# Varying a minibinder against a Cytophagales ester cyclase

The starting design was a 68-residue minibinder that rested two of its helices against an ester cyclase from Cytophagales. All structures here were modelled, and every effect on binding was predicted from those models rather than measured.

Target sequence: MAQSEANKAIVRRYWFELWNDKNGSVLDEIAVEDVKFHFPPGQAHQPPTLRKWFETALIAFPDVHFTLHDELADGDKVVSRWSYEATNTGQFLGRDTTGLKVYDQGIDIFRIDNGKIVEMWVAQDSLGLLQQLKVL

Starting binder sequence: SDDDDGGGGSSAERRRIKKQLISVALEFLVMLGLIKNEDDREYFKAEFEKMTLSEMANLLMIYEVELN

This is the structural model for those sequences.
């Protein structure tokens, strides 16, 4: 229980300080340099770093704001059920900006080791995002 | 692979969306220089045909990050 609460506190910094406050330096405090990053089934690739994932998202969606709906912790794992709102005001997939507001929801699982994020599994609705941006 | 079970019309709609998504993905890969000729294009098209819509959409997010 105490370890689970400490682990949830680390993940709250990920959502609120990193993403919502746009404070990239917090990654040095809460995550290892080589976080293992997983996407849904069949995914053969992962981003070069968690930092690149974050930085790239802010190019297309500089105003992204996450809301955390559920937090669960057990052992070395934390689960976040989230949603976000954002506006497409930067380039995405090499395409002109659209000015469209988008919404997504999803679940991330974090593995915490020695007070730091070491591994992540991300489930989001990427297809829905493409549809909202009228890429499809 | 062809699936004609007629599940409320959603199978035909999913195939249409898949063709659109493959087209978008191939155009993006040409833009990024990963497709340089028709052989490359046919290779990636065949690989995308094997994927679900969700897998393809996620792959595009990863390509965006990798080539930022």
């Amino acid at each position: 229980m105490a370890q689970s609460e400490a682990n949830k506190a680390i993940v709250r910094r990920y959502w609120f300080e990193l993403w919502n406050d746009k404070n990239g330096s917090v990654l040095d405090e809460i995550a290892v340099e080589d976080v293992k990053f997983h996407f849904p089934p069949g995914q053969a690739h992962q981003p070069p770093t968690l930092r690149k994932w974050f930085e790239t998202a802010l190019i297309a969606f500089p105003d992204v704001h996450f809301t955390l709906h559920d937090e669960l912790a057990d052992g070395d794992k934390v689960v976040s059920r989230w949603s976000y709102e954002a506006t497409n005001t930067g380039q995405f997939l090499g395409r002109d900006t659209t000015g469209l507001k988008v919404y997504d929801q999803g679940i991330d699982i974090f593995r915490i080791d020695n007070g730091k994020i070491v591994e992540m599994w991300v489930a989001q609705d990427s297809l829905g995002l493409l549809q909202q941006l009228k890429v499809l | 692979s062809d699936d004609d079970d007629g599940g409320g019309g959603s199978s035909a709609e999913r195939r249409r969306i898949k063709k659109q998504l493959i087209s978008v993905a191939l155009e993006f890969l040409v833009m990024l220089g990963l497709i340089k000729n028709e052989d490359d294009r046919e290779y990636f098209k065949a690989e995308f045909e094997k994927m679900t819509l969700s897998e393809m959409a996620n792959l595009l997010m990863i390509y965006e990050v990798e080539l930022n």

The binder's helix 3 supplied most of the interface, running from target L127 and S126 past the aromatic rings of F39 and F92 to W53 and T56. Two hydrogen bonds punctuated this largely hydrophobic surface, one from binder N58 to target S126 and one between binder E64 and the backbone of target L93. Helix 1 lay alongside, covering the target's loop residues L93, G94, V135 and L136.

Each design below made one mutation in the best design so far, called the parent.

## M51L

Binder M51 sat in a loop and had no consistent contact with the target. Changing it to leucine was predicted to impair binding severely. The design could not be placed reliably on the target, and the contacts do not explain why.

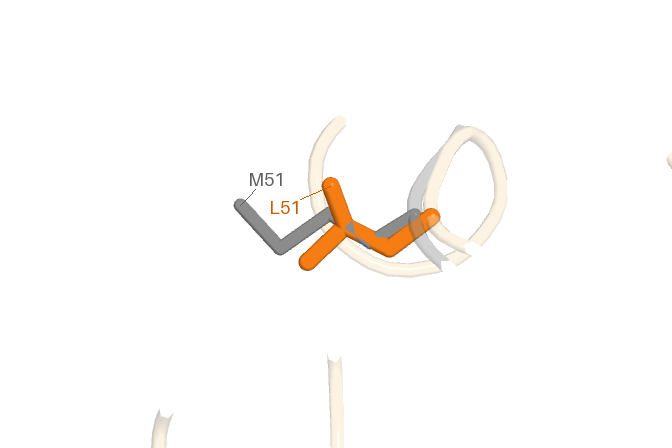
M51L overlaid on the parent's pose, with the old side chain gray and the new one orange; target residues, blue in close-ups, are too distant to appear. In every panel, a dashed line is a polar contact in that particular model; a bond that most other predictions lack is treated as absent in the text.

## E64D

In helix 3, E64 lay against target T56, F92 and L93 and hydrogen-bonded to the L93 backbone. With aspartate there, the design underperformed badly in silico, and no dependable binding mode emerged. Aspartate keeps the charge but is one methylene shorter, so its carboxylate may have fallen short of that backbone.

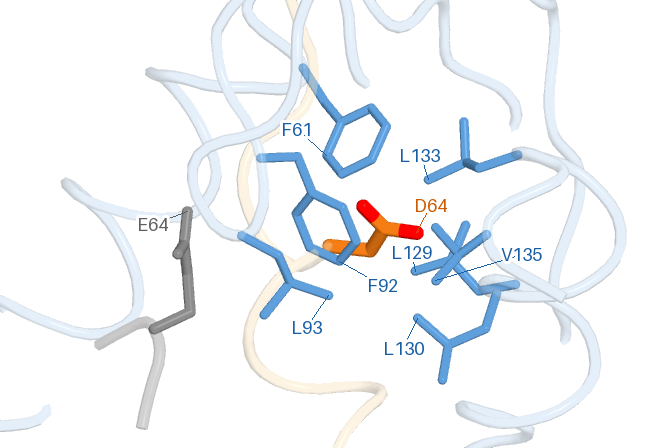
E64D overlaid on the parent's pose, near target F92, L93, L129 and L130.

## N58T

Threonine replaced N58, the helix 3 residue that touched target F39 and P40 and hydrogen-bonded to S126. The mutation was predicted to be very harmful, leaving the binder's position uncertain. Threonine is also polar, but its hydroxyl sits closer to the main chain and probably could not stand in for the asparagine amide.

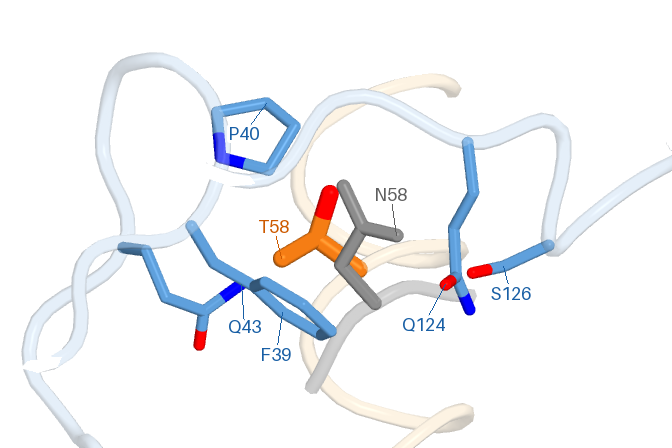
N58T overlaid on the parent's pose, with target F39, P40 and S126.

## L53I

Binder L53, in helix 3, leaned on target L127 and was changed to its isomer, isoleucine. This design outperformed the parent in silico and took its place.

I53 still touched target L127. Elsewhere, binder M51 picked up target P41 and binder L60 picked up target L130, while binder M61 lost target S126 and L130. Isoleucine branches nearer the backbone than leucine does, which may have reseated the helix while preserving the hydrophobic pairing.

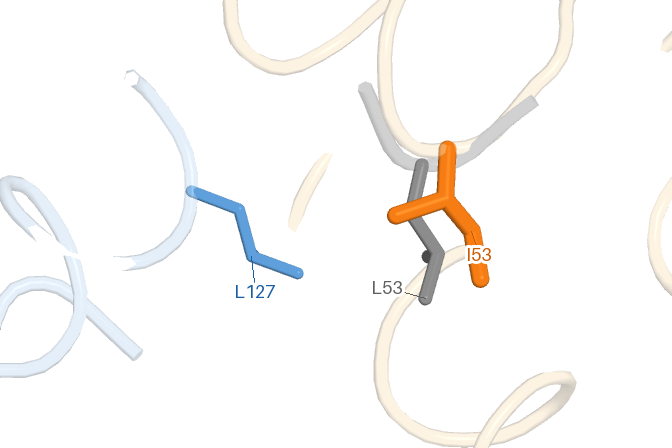
L53I beside target L127.

## E64N

In the parent carrying I53, E64 still met target T56 and F92 and bonded to the L93 backbone. Substituting asparagine was predicted to impair binding greatly, and the modelled complex was unreliable. Asparagine can form hydrogen bonds, but it is shorter and neutral, so it likely could not reproduce glutamate's hold on the loop.

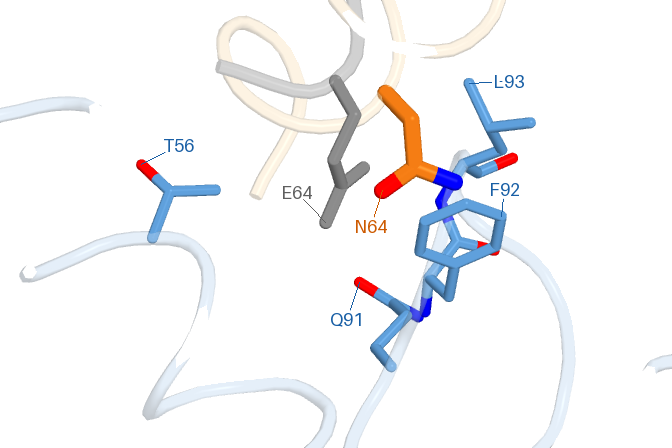
E64N overlaid on the parent's pose, with target T56, Q91, F92 and L93.

## E66F

Farther along helix 3, E66 touched target P48 in the parent. A phenylalanine here was predicted to be harmful. The ring found no lasting partner on the target. Aromatic rings often stack well against proline, but this swap may simply have left a greasy group exposed where a charged one had been comfortable in water.

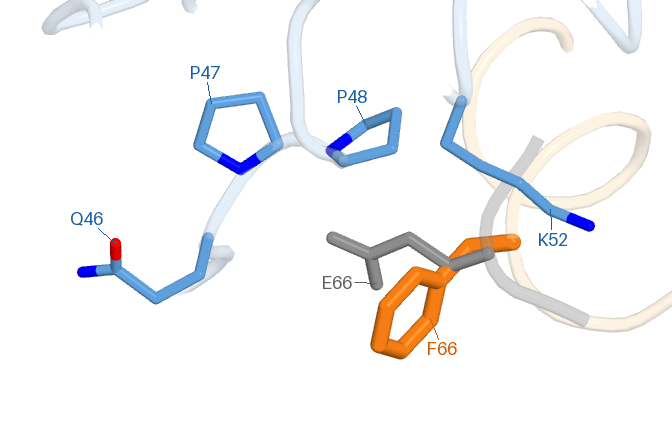
E66F near target Q46, P47, P48 and K52.

## E64L

Leucine put a hydrophobic side chain in place of binder E64, the partner of target T56, F92 and L93. In silico, the design underperformed the parent by a wide margin.

L64 kept target F92 and L93 but gave up T56 and the hydrogen bond. Binder M61 traded target F92 for L130, and binder M51 lost target P41. Hydrophobic contact alone was apparently insufficient, perhaps because leucine covered a backbone polar group without offering it a partner.

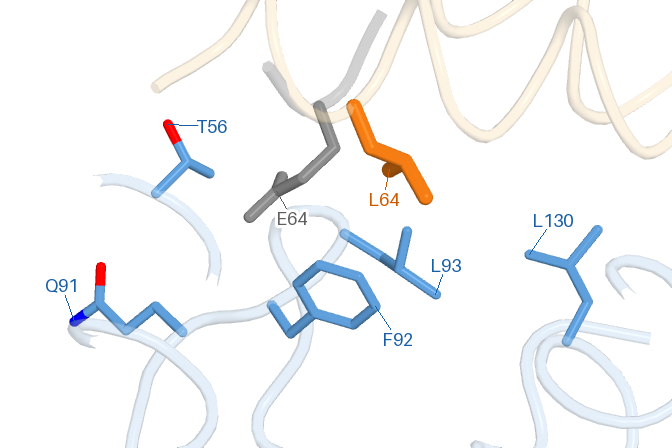
E64L among target T56, F92, L93 and L130.

## I17M

On helix 1, I17 only grazed target L127, Q131 and L136. Its mutation to methionine was predicted to be strongly harmful.

M17 did settle against target L127 and L136, but contacts disappeared elsewhere: binder M51, L60 and M61 lost target P41, L130 and L129, respectively. The longer side chain may have gained its local fit by nudging helix 3 away from the surface.

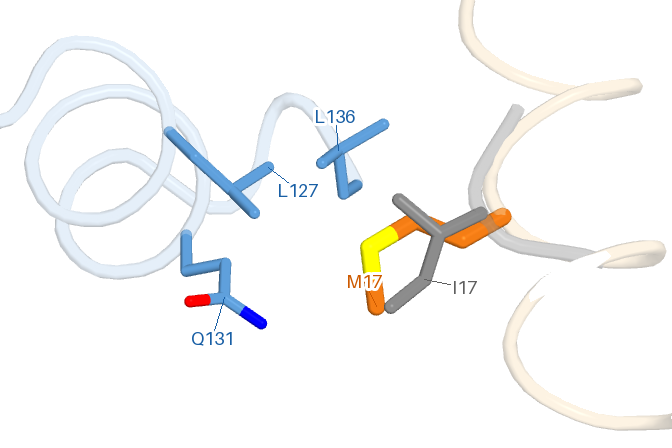
I17M with target L127, Q131 and L136.

## E64D alongside I53

Aspartate again replaced binder E64, this time in the I53 parent, where the glutamate touched target T56 and F92 and bonded to L93. The mutation was once more predicted to impair binding severely, with no trustworthy placement of the binder. The same result in both backgrounds suggested that charge was of little use without reach.

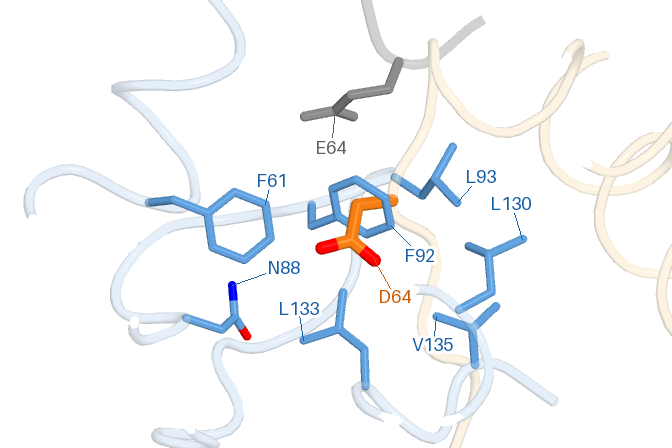
E64D overlaid on the I53 parent's pose, near target F92, L93 and L130.

## A57M

The small A57 of helix 3, tucked against target S126 and L127, became methionine. The resulting design underperformed heavily in silico. Its docking was too uncertain to show new contacts, but a plausible cause was crowding, since a gap that suits a methyl group may not admit a long side chain.

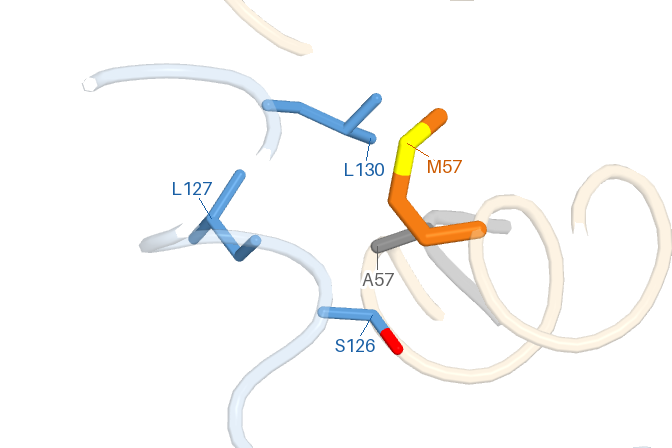
A57M overlaid on the parent's pose, with target S126, L127 and L130.

## N58Y

In this parent, binder N58 touched target F39 and hydrogen-bonded to both S126 and the P40 backbone. Tyrosine in its place was predicted to be highly harmful, and no convincing complex formed in the model. The ring was probably too bulky, and it would carry its hydroxyl well beyond the amide's partners.

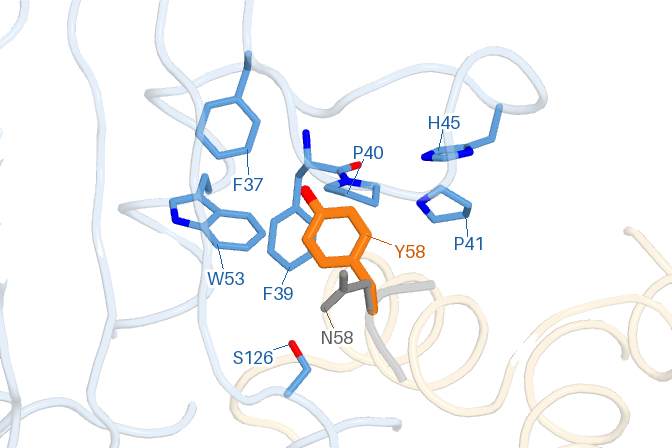
N58Y overlaid on the parent's pose, among target F37, F39, P40, W53 and S126.

## N58M

Methionine offered a flexible, nonpolar alternative to binder N58 beside target F39, P40 and S126. This mutation was predicted to impair binding sharply, and the binder's placement was again unresolved. Taken with threonine and tyrosine, it suggested that the site depended on a compact amide able to both donate and accept hydrogen bonds.

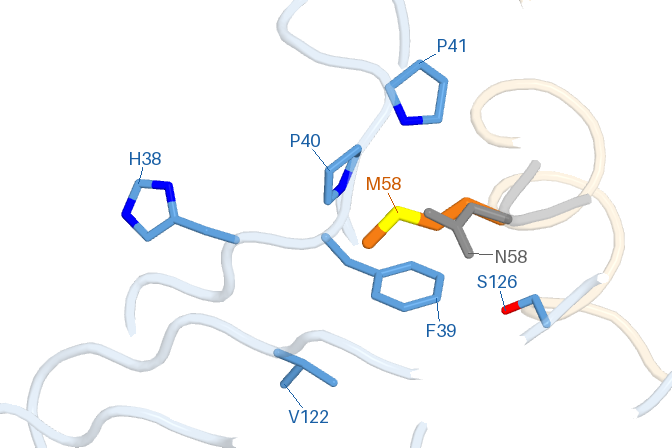
N58M overlaid on the parent's pose, with target F39, P40, P41 and S126.

## F28V

On helix 1, F28 rested against target L93 and was exchanged for the smaller valine. The mutation was predicted to improve binding, and the design, now carrying V28 and I53, became the parent.

V28 kept the contact with target L93, which binder L60 now reached too. Binder M31 regained target G94, and binder M61 regained target S126. Removing the large ring may have let both helices sit more snugly.

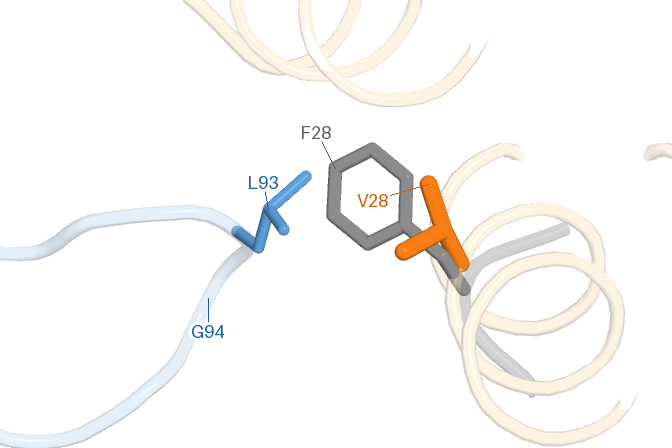
F28V beside target L93 and G94.

## M61L

Binder M61 occupied the middle of the interface, touching target F39, W53, F92, S126 and L130. Leucine there was predicted to be harmless but brought no clear gain, so the parent kept methionine.

L61 held the same partners except for exchanging target L130 for L129, and binder L60 lost target L93. This aromatic-lined pocket seemed to accept either of these similarly sized hydrophobic residues.

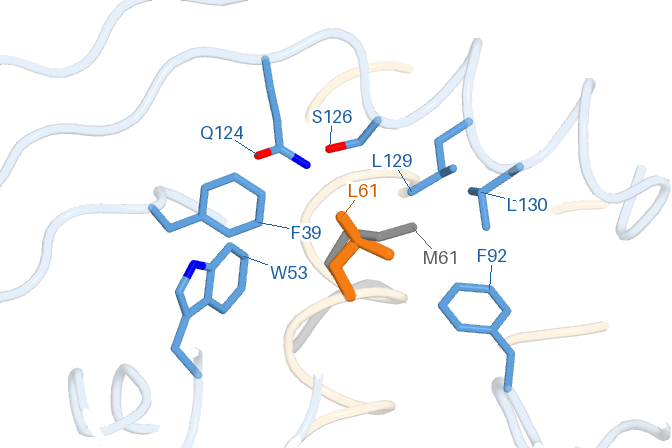
M61L among target F39, W53, F92, S126, L129 and L130.

## I53V

Valine trimmed one carbon from binder I53, which lay against target L127. The design performed about as well as the parent in silico, and I53 was retained. V53 still reached target L127. Both residues branch at the beta carbon, so that shape may have mattered more here than length.

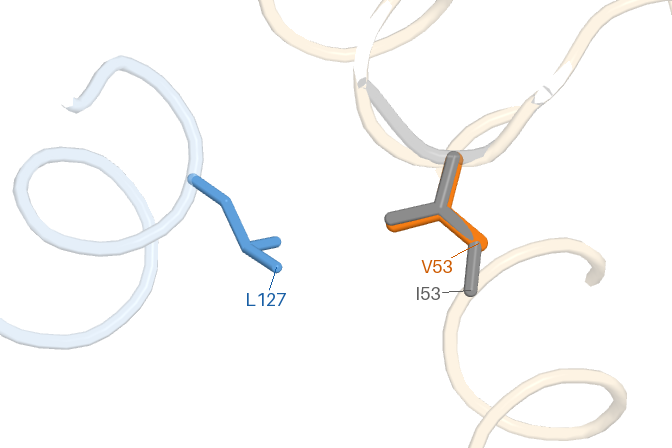
I53V beside target L127.

## V65W

Near the end of helix 3, V65 nestled among target P48, K52, W53 and T56. With tryptophan in its place, the design underperformed in silico, and the parent stood.

W65 kept target W53 and T56 and reached F39 and P47, but left P48 and K52. Binder N58 gained target P41, while binder M61 lost target W53 and L130. The large indole may have disturbed the neighbouring methionine's fit.

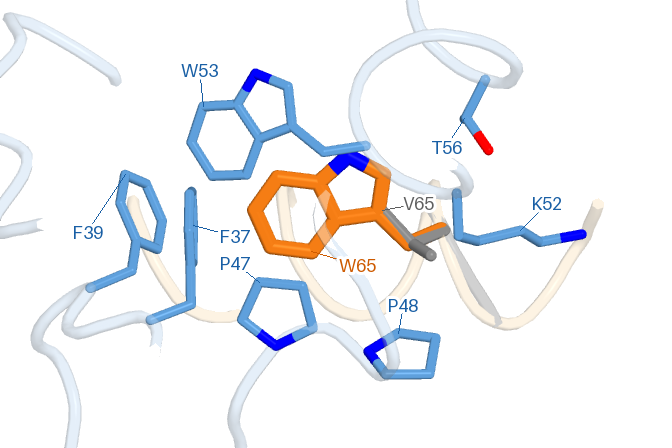
V65W among target F39, P47, P48, K52, W53 and T56.

## The final design and what the target favors

The best design combined L53I and F28V. It far outperformed the start in silico, and its interface was modelled with confidence.

Final binder sequence: SDDDDGGGGSSAERRRIKKQLISVALEVLVMLGLIKNEDDREYFKAEFEKMTISEMANLLMIYEVELN

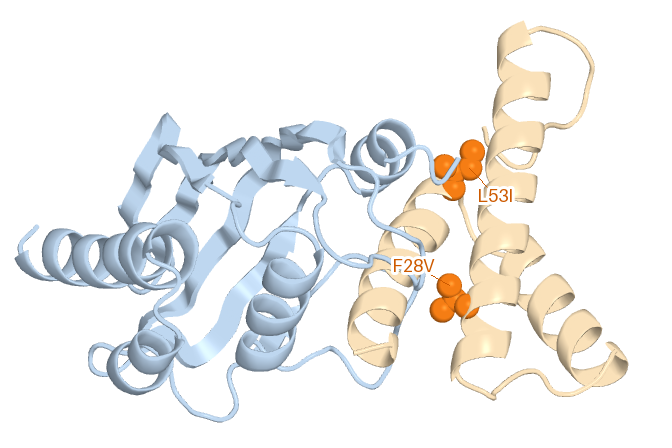
The final complex, with the target pale blue, the binder pale orange and the side chains changed by F28V and L53I as orange spheres.

The predictions favor a binder whose helix 3 combines hydrophobic packing with two precise polar anchors: asparagine at 58 for target S126, and glutamate at 64 for the backbone of target L93. Every replacement tried at either anchor was predicted to be very harmful, even the conservative ones.

Around those anchors, they favor modest hydrophobic side chains on the binder: isoleucine or valine at 53 against target L127, alanine at 57, methionine or leucine at 61 among the target's aromatics, and valine at 65. On helix 1, they prefer valine to phenylalanine at 28, facing target L93.

They argue against extra bulk at binder positions 57 and 65, and against treating the periphery as free to change, since I17, M51 and E66 were each preferred to the one substitute tried.